Biochemist: The target is a putative metal-binding protein from the Terrabacteria group, possibly a single domain of it: MQKTINVEGMMCVKCEGRVTKALNALEGVEVIKVSHEENVAVVEAADSVADQTLVDAVVNAGYAAAMA

The starting binder is a nanobody, numbered sequentially along its chain: EVQLLESGGGLVQPGGSLRLSCAASGRTSGILGMGWFRQAPGKGREFVATIDWSSGITYYGDSVKGRFTISRDNSKNTAYLQMNSLRAEDTAVYYCAAYYDDEDSDDPYDLELYWGQGTQVTVSS

The structures and binding effects we discuss, however plausible, are computed rather than measured.

Take methionine in place of the binder's Leu32, in CDR1, and asparagine in place of Asp101, in CDR3. Do you estimate that they strengthen, weaken or preserve binding?

Structural biologist: Preserve it, by this estimate. Leu32 rests against the target's Lys14, whereas methionine lies against its Cys12. Asn101 trades a salt bridge with Lys14 for a hydrogen bond, so a neutral polar partner seems adequate there. The starting design remains our reference for comparison.

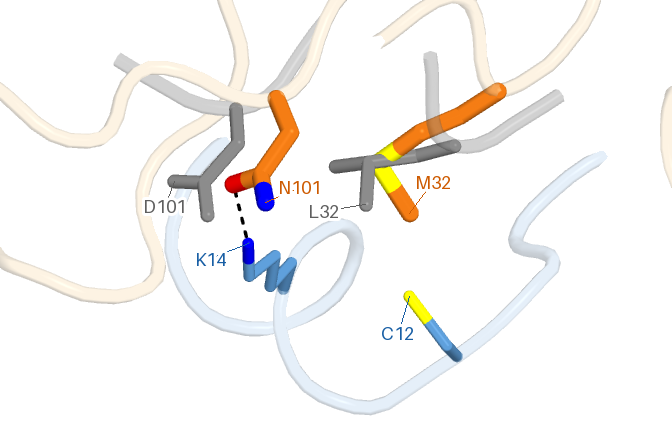
Met32 and Asn101 with target Cys12 and Lys14; in close-ups, old side chains are gray, new ones orange and target residues blue. In every panel, a dashed line is a polar contact in that particular model; the description keeps to bonds found in a majority of the models.

Biochemist: With phenylalanine in place of Tyr99, in CDR3, and glutamine in place of Asp101, would the binder hold on more firmly?

Structural biologist: No, about as firmly as before, the prediction says. Phe99 loses tyrosine's hydrogen bond to the target's Gly62 backbone but packs against that residue, and still against Met11 and Tyr63. Gln101 replaces the salt bridge to Lys14 with a hydrogen bond and packing. The pose shifts, and gains may offset losses. Neither mutation is kept.

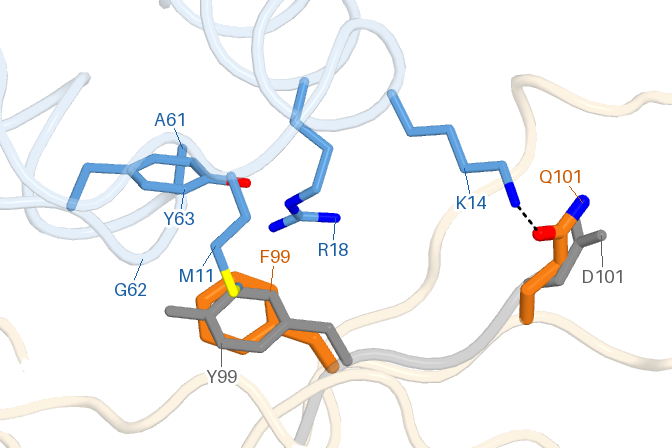
Phe99 and Gln101 with target Met11, Lys14, Gly62 and Tyr63.

Biochemist: Claim: proline in place of Leu32, with phenylalanine in place of Tyr99, makes a better binder. Agree or disagree?

Structural biologist: Disagree; predicted binding is about equal. Pro32 leaves the target's Lys14 and only grazes Met11. In a shifted pose, Phe99 again lacks the hydrogen bond but lies against the target's Met11, Arg18, Gly62 and Tyr63. I infer that Leu32 contributes little, and that the ring at 99 matters more than its hydroxyl. The reference is unchanged.

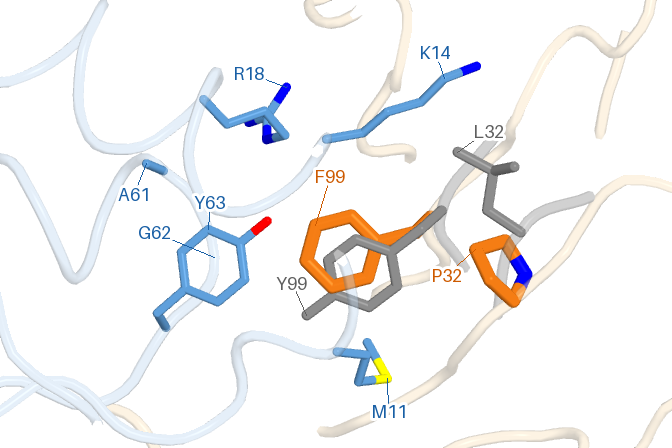
Phe99 and Pro32 with target Met11, Lys14, Arg18, Gly62 and Tyr63.

Biochemist: What is your estimate for phenylalanine in place of Gly33, in CDR1, and tryptophan in place of Asp52, in CDR2?

Structural biologist: They greatly strengthen predicted binding. Glycine and aspartate hardly reach the target's Met11. Now Phe33 packs against Met11 and Cys15, and Trp52 against Met11 and Cys12. Broad aromatic faces suit these sulfur-containing side chains and probably shield them from water, though I can't divide the credit between the rings.

Elsewhere, the binder's Arg45 gains a hydrogen bond to the target's Tyr63 backbone, its Asp62 is no longer near the like-charged target Glu8, and its Tyr99 leaves Met11. This variant becomes the reference.

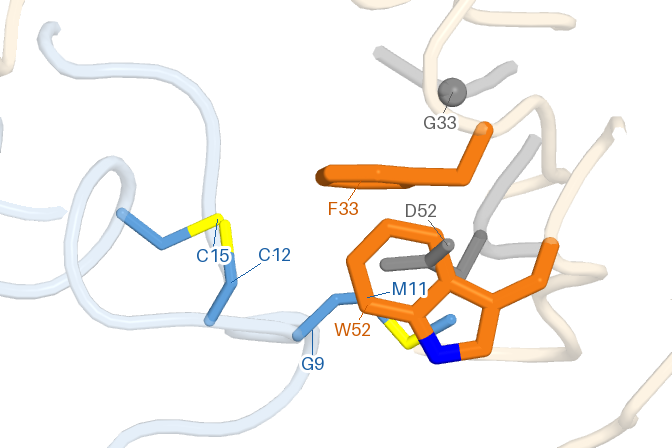
Phe33 and Trp52 with target Gly9, Met11, Cys12 and Cys15.

Biochemist: Would leucine in place of Phe33, and asparagine in place of Asp110 in CDR3, give a firmer hold?

Structural biologist: No, a far weaker one is predicted. The variant has no reliable binding pose, so I can reason only from the reference. There Phe33 covers the target's Met11 and Cys15, and Asp110 forms a salt bridge with its Arg18. Leucine offers less surface and asparagine no charge; either could matter. Both are discarded.

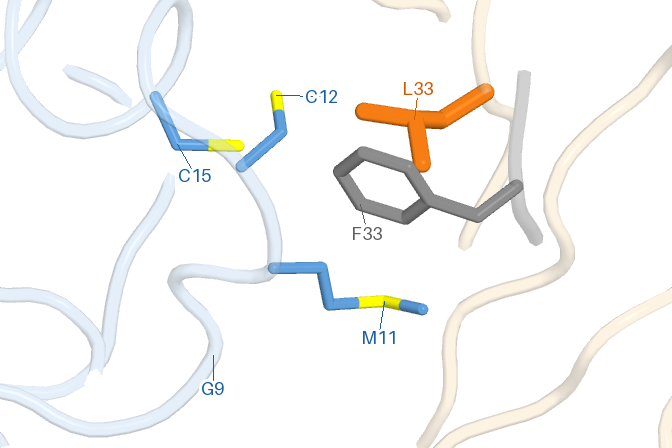
Leu33 with target Gly9, Met11, Cys12 and Cys15.

Biochemist: Claim: tryptophan in place of both Tyr109 and Leu111, in CDR3, improves on the reference. Do you agree?

Structural biologist: I disagree; it is predicted to bind far worse, with no trustworthy pose. Tyr109 normally lies along a target helix at Val13, Lys14 and Gly17. Leu111 packs against Lys14, Cys15 and Arg18, and its backbone hydrogen-bonds to Arg18. Two bulky indoles may overcrowd that close fit, so the reference stands.

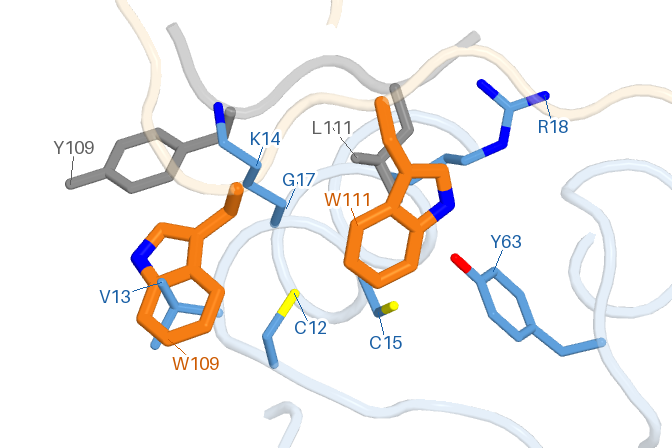
Trp109 and Trp111, laid onto the earlier design's pose, with target Val13, Lys14, Cys15, Gly17 and Arg18.

Biochemist: In CDR2, do asparagine in place of Thr50 and threonine in place of Ile57 strengthen, weaken or preserve binding?

Structural biologist: Strengthen it, by this estimate. Asn50 keeps threonine's packing against the target's Met11 and adds a hydrogen bond to the backbone of Gly9. An amide suits a loop backbone, which glycine leaves accessible. Neither residue at 57 makes steady contact with the target, so Asn50 is the likelier cause, though it isn't tested alone. Both carry forward into the new reference.

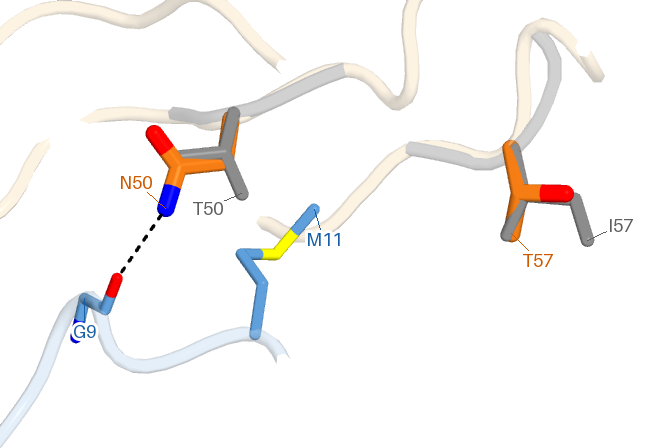
Asn50 and Thr57 with target Gly9 and Met11.

Biochemist: With histidine in place of Tyr99 and asparagine in place of Leu111, would the binder grip more tightly?

Structural biologist: No, far less tightly in the prediction, and its placement is uncertain. In the reference, Tyr99 hydrogen-bonds to the target's Gly62 backbone and leans on Tyr63, while Leu111 covers Lys14, Cys15 and Arg18. Histidine is shorter than tyrosine, and asparagine is a poor match for the hydrocarbon stems of lysine and arginine. Both sites probably lose packing. We keep neither.

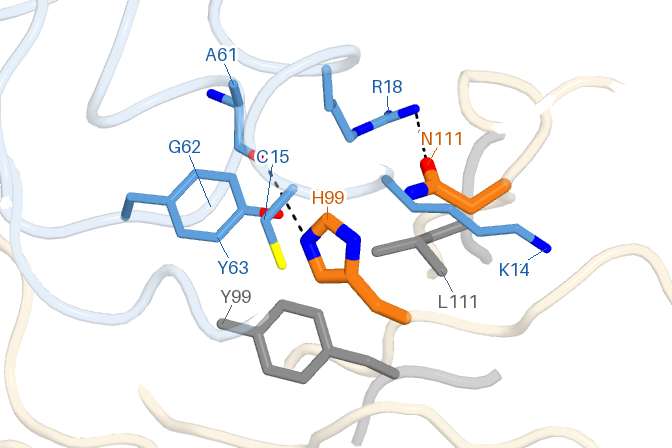
Asn111 and His99 with target Lys14, Cys15, Arg18, Gly62 and Tyr63.

Biochemist: Claim: tyrosine in place of Asn50, with phenylalanine in place of Trp52, binds better. Agree or disagree?

Structural biologist: Disagree; computed binding is far worse, and no dependable pose emerges. Tyrosine removes the amide that probably bonds to the target's Gly9 and may crowd Met11. Phenylalanine offers Met11 and Cys12 a smaller face than tryptophan does. The reference stays.

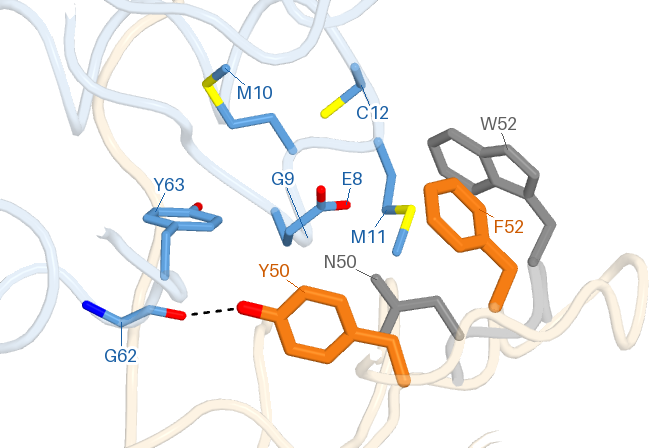
Tyr50 and Phe52 with target Gly9, Met11 and Cys12.

Biochemist: How do you estimate that leucine in place of Phe33 and phenylalanine in place of Trp52 affect binding?

Structural biologist: They weaken it sharply, by this estimate, leaving no convincing pose. Both side chains remain hydrophobic, but both shrink where the reference covers the target's Met11, Cys12 and Cys15. That suggests hydrophobicity alone is insufficient, and that size and shape count. Neither is adopted.

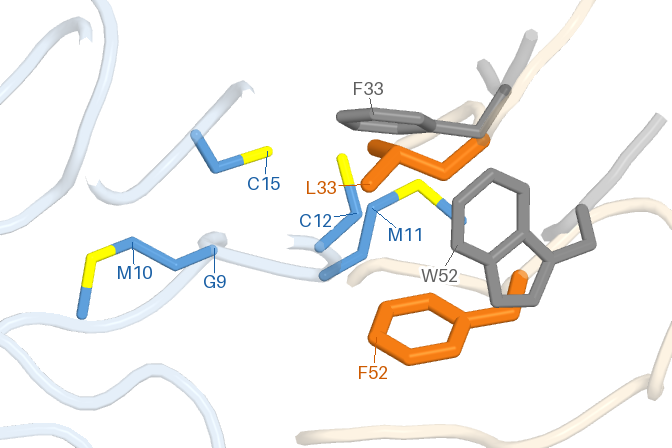
Leu33 and Phe52 with target Met11, Cys12 and Cys15.

Biochemist: Would swapping the rings, with tryptophan in place of Phe33 and phenylalanine in place of Trp52, tighten the hold?

Structural biologist: No, the predicted hold is far looser, and the variant can't be placed with confidence. The combined bulk is unchanged, so its distribution seems to matter. Tryptophan may be too wide beside the target's Met11 and Cys15, or phenylalanine too small over Cys12. The rings stay as they are in the reference.

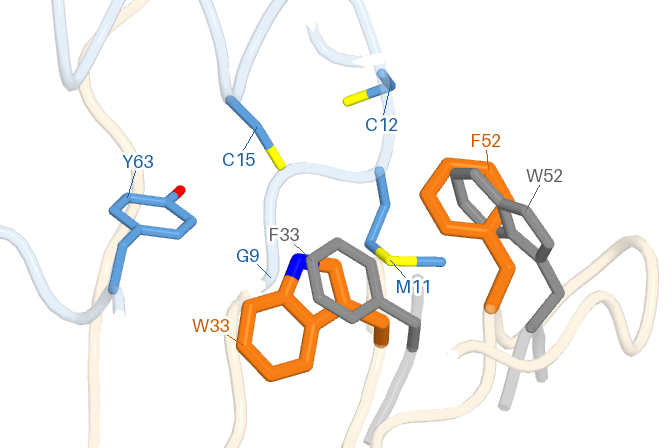
Trp33 and Phe52 with target Met11, Cys12 and Cys15.

Biochemist: Claim: glycine in place of Tyr99, with tyrosine in place of Asp110, beats the reference. Your verdict?

Structural biologist: Disagree; it is expected to bind far worse, and the pose is unresolved. Glycine removes the whole side chain that meets the target's Gly62 and Tyr63, and may loosen CDR3. Asp110 only brushes the target's Lys14 in this reference, so its contacts explain little, although tyrosine could disturb the loop. Both are dropped.

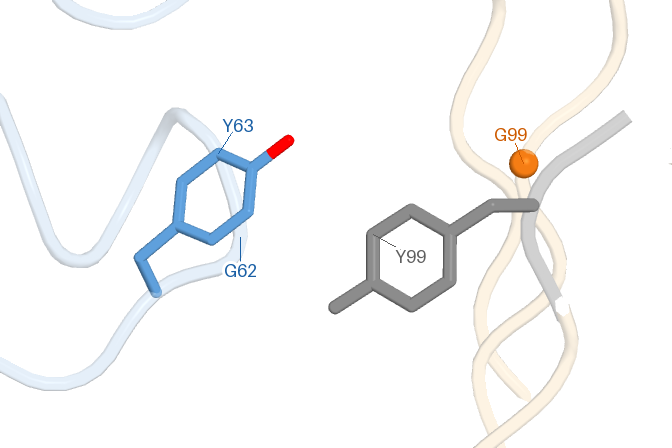
Gly99 with target Gly62 and Tyr63.

Biochemist: What is your estimate for serine in place of Tyr99 and aspartate in place of Pro108, also in CDR3?

Structural biologist: Much weaker predicted binding, without a credible pose. Serine has a hydroxyl, but probably can't reach the target's Gly62 or replace a ring against Tyr63. Pro108 hydrogen-bonds through its backbone to the target's Lys14. Aspartate could do that in principle, but lacks the rigidity that may position the bond. The reference holds.

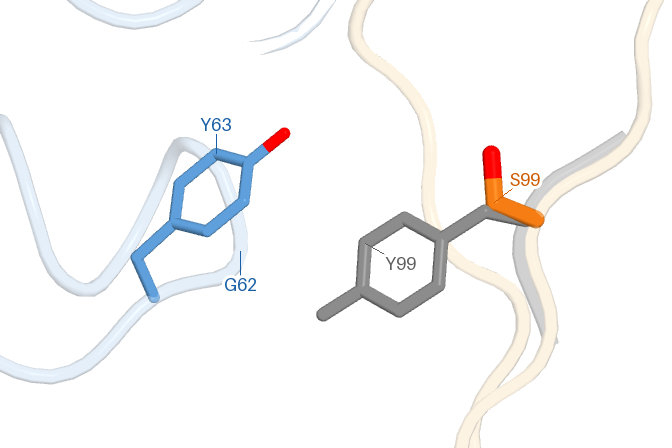
Ser99, laid onto the earlier design's pose, with target Gly62 and Tyr63.

Biochemist: With lysine in place of Asn50 and glutamate in place of Asp110, would the binder attach more firmly?

Structural biologist: No, far less firmly, by prediction, and no pose is well supported. Lysine puts a long, charged chain where a compact amide meets the target's Gly9 and Met11. Glutamate preserves the charge at a position with little target contact, so I suspect the lysine more, without proof. Neither carries forward.

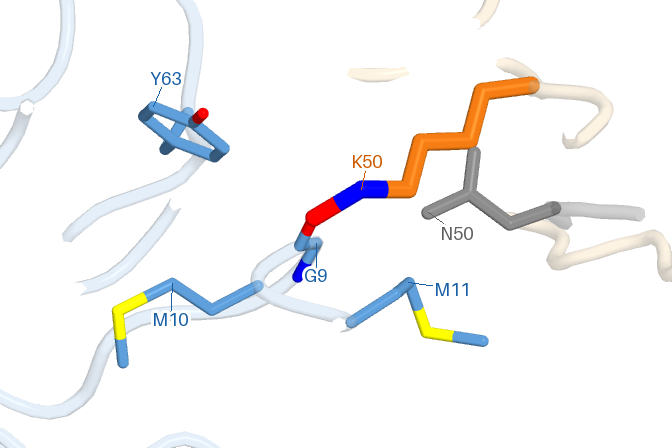
Lys50 with target Gly9, Met10, Met11 and Tyr63.

Biochemist: Claim: arginine in place of Phe33, with phenylalanine in place of Trp52, is an improvement. Agree or disagree?

Structural biologist: Disagree; modelled binding is far worse, with no reliable placement. Arginine would bring charge to the largely nonpolar patch at the target's Met11 and Cys15, while Phe52 offers less cover for Met11 and Cys12. Every variant containing Phe52 fares badly, but each has a second mutation, so its own cost is unknown. We retain the reference.

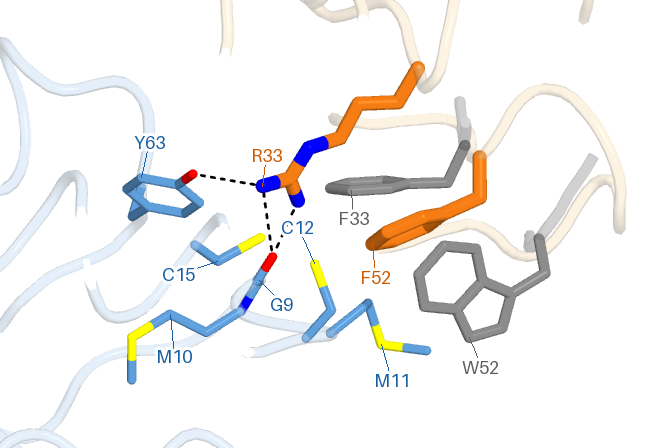
Arg33 and Phe52 with target Met11, Cys12 and Cys15.

Biochemist: Do isoleucine in place of Leu32 and tyrosine in place of Phe33 strengthen, weaken or preserve binding?

Structural biologist: Weaken it greatly, by this estimate, and the pose becomes uncertain. Leu32 scarcely meets the target's Lys14, and the starting design tolerates replacements there. That points tentatively to Tyr33, whose hydroxyl may find neither room nor a partner near the target's Met11 and Cys15. Both are set aside.

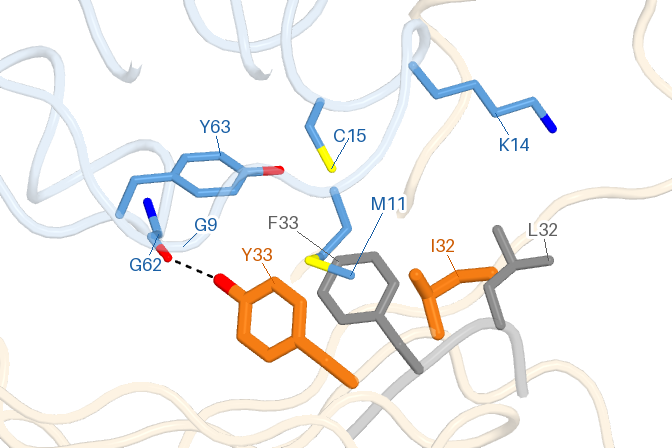
Tyr33 and Ile32 with target Met11, Lys14 and Cys15.

Biochemist: Would aspartate in place of Asn50, and methionine in place of Leu113 in CDR3, make the hold firmer?

Structural biologist: No, it is predicted to be far weaker. Asp50 still packs against the target's Met11 but loses the hydrogen bond to Gly9, plausibly because a carboxylate cannot donate one as an amide can. Met113 packs against the target's Gly62, where leucine only skims Arg18, Ala61 and Gly62. The binder's Arg45 also loses its hydrogen bonds to the target backbone at Val59 and Tyr63. Either mutation could contribute, and neither is kept.

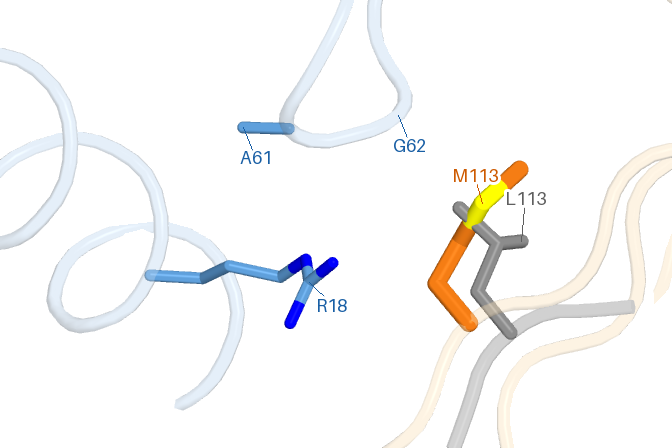
Met113 with target Arg18, Ala61 and Gly62.

Biochemist: Which design is best overall?

Structural biologist: The one carrying Phe33, Asn50, Trp52 and Thr57. Its predicted binding is far better than the starting design's, and its interface is modelled with confidence: EVQLLESGGGLVQPGGSLRLSCAASGRTSGILFMGWFRQAPGKGREFVANIWWSSGTTYYGDSVKGRFTISRDNSKNTAYLQMNSLRAEDTAVYYCAAYYDDEDSDDPYDLELYWGQGTQVTVSS

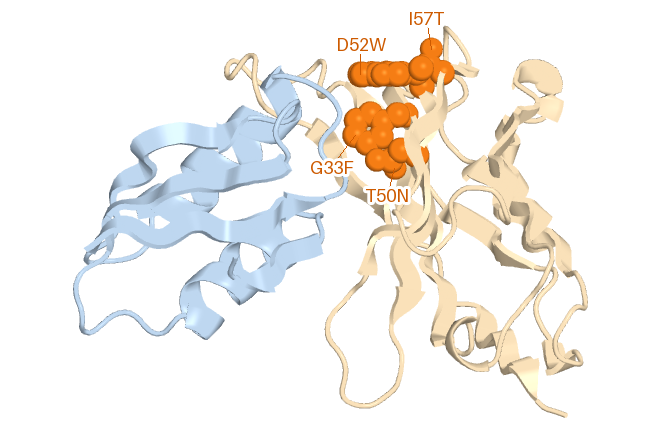
The final complex, with the target pale blue, the binder pale orange and side chains that differ from the start as orange spheres.

Biochemist: So what does this target want from a binder?

Structural biologist: The predictions favor fitted aromatic cover for its Met11, Cys12 and Cys15, from the binder's Phe33 and Trp52, beside a compact, neutral Asn50 bonding to the target's Gly9 backbone. In CDR3, they favor a tyrosine-like ring at 99 against the target's Gly62 and Tyr63, and Pro108, Tyr109 and Leu111 along the helix from Val13 to Arg18. The binder's Asp101 and Asp107 pair with the target's Lys14 and Lys21, though the charge at 101 looks dispensable in the starting design.

The framework contributes too. Its Phe37, Phe47 and Trp115 pack against the target around Glu8, Gly9 and Gly62 to Ala64, while Arg45 bonds to the target backbone.

Because the mutations come in pairs, individual blame remains an inference. Still, the predictions argue against resizing or swapping the rings at 33 and 52, placing charge at 33 or 50, adding bulk at 50, 109 and 111, and using small or more polar replacements at 99 and 111.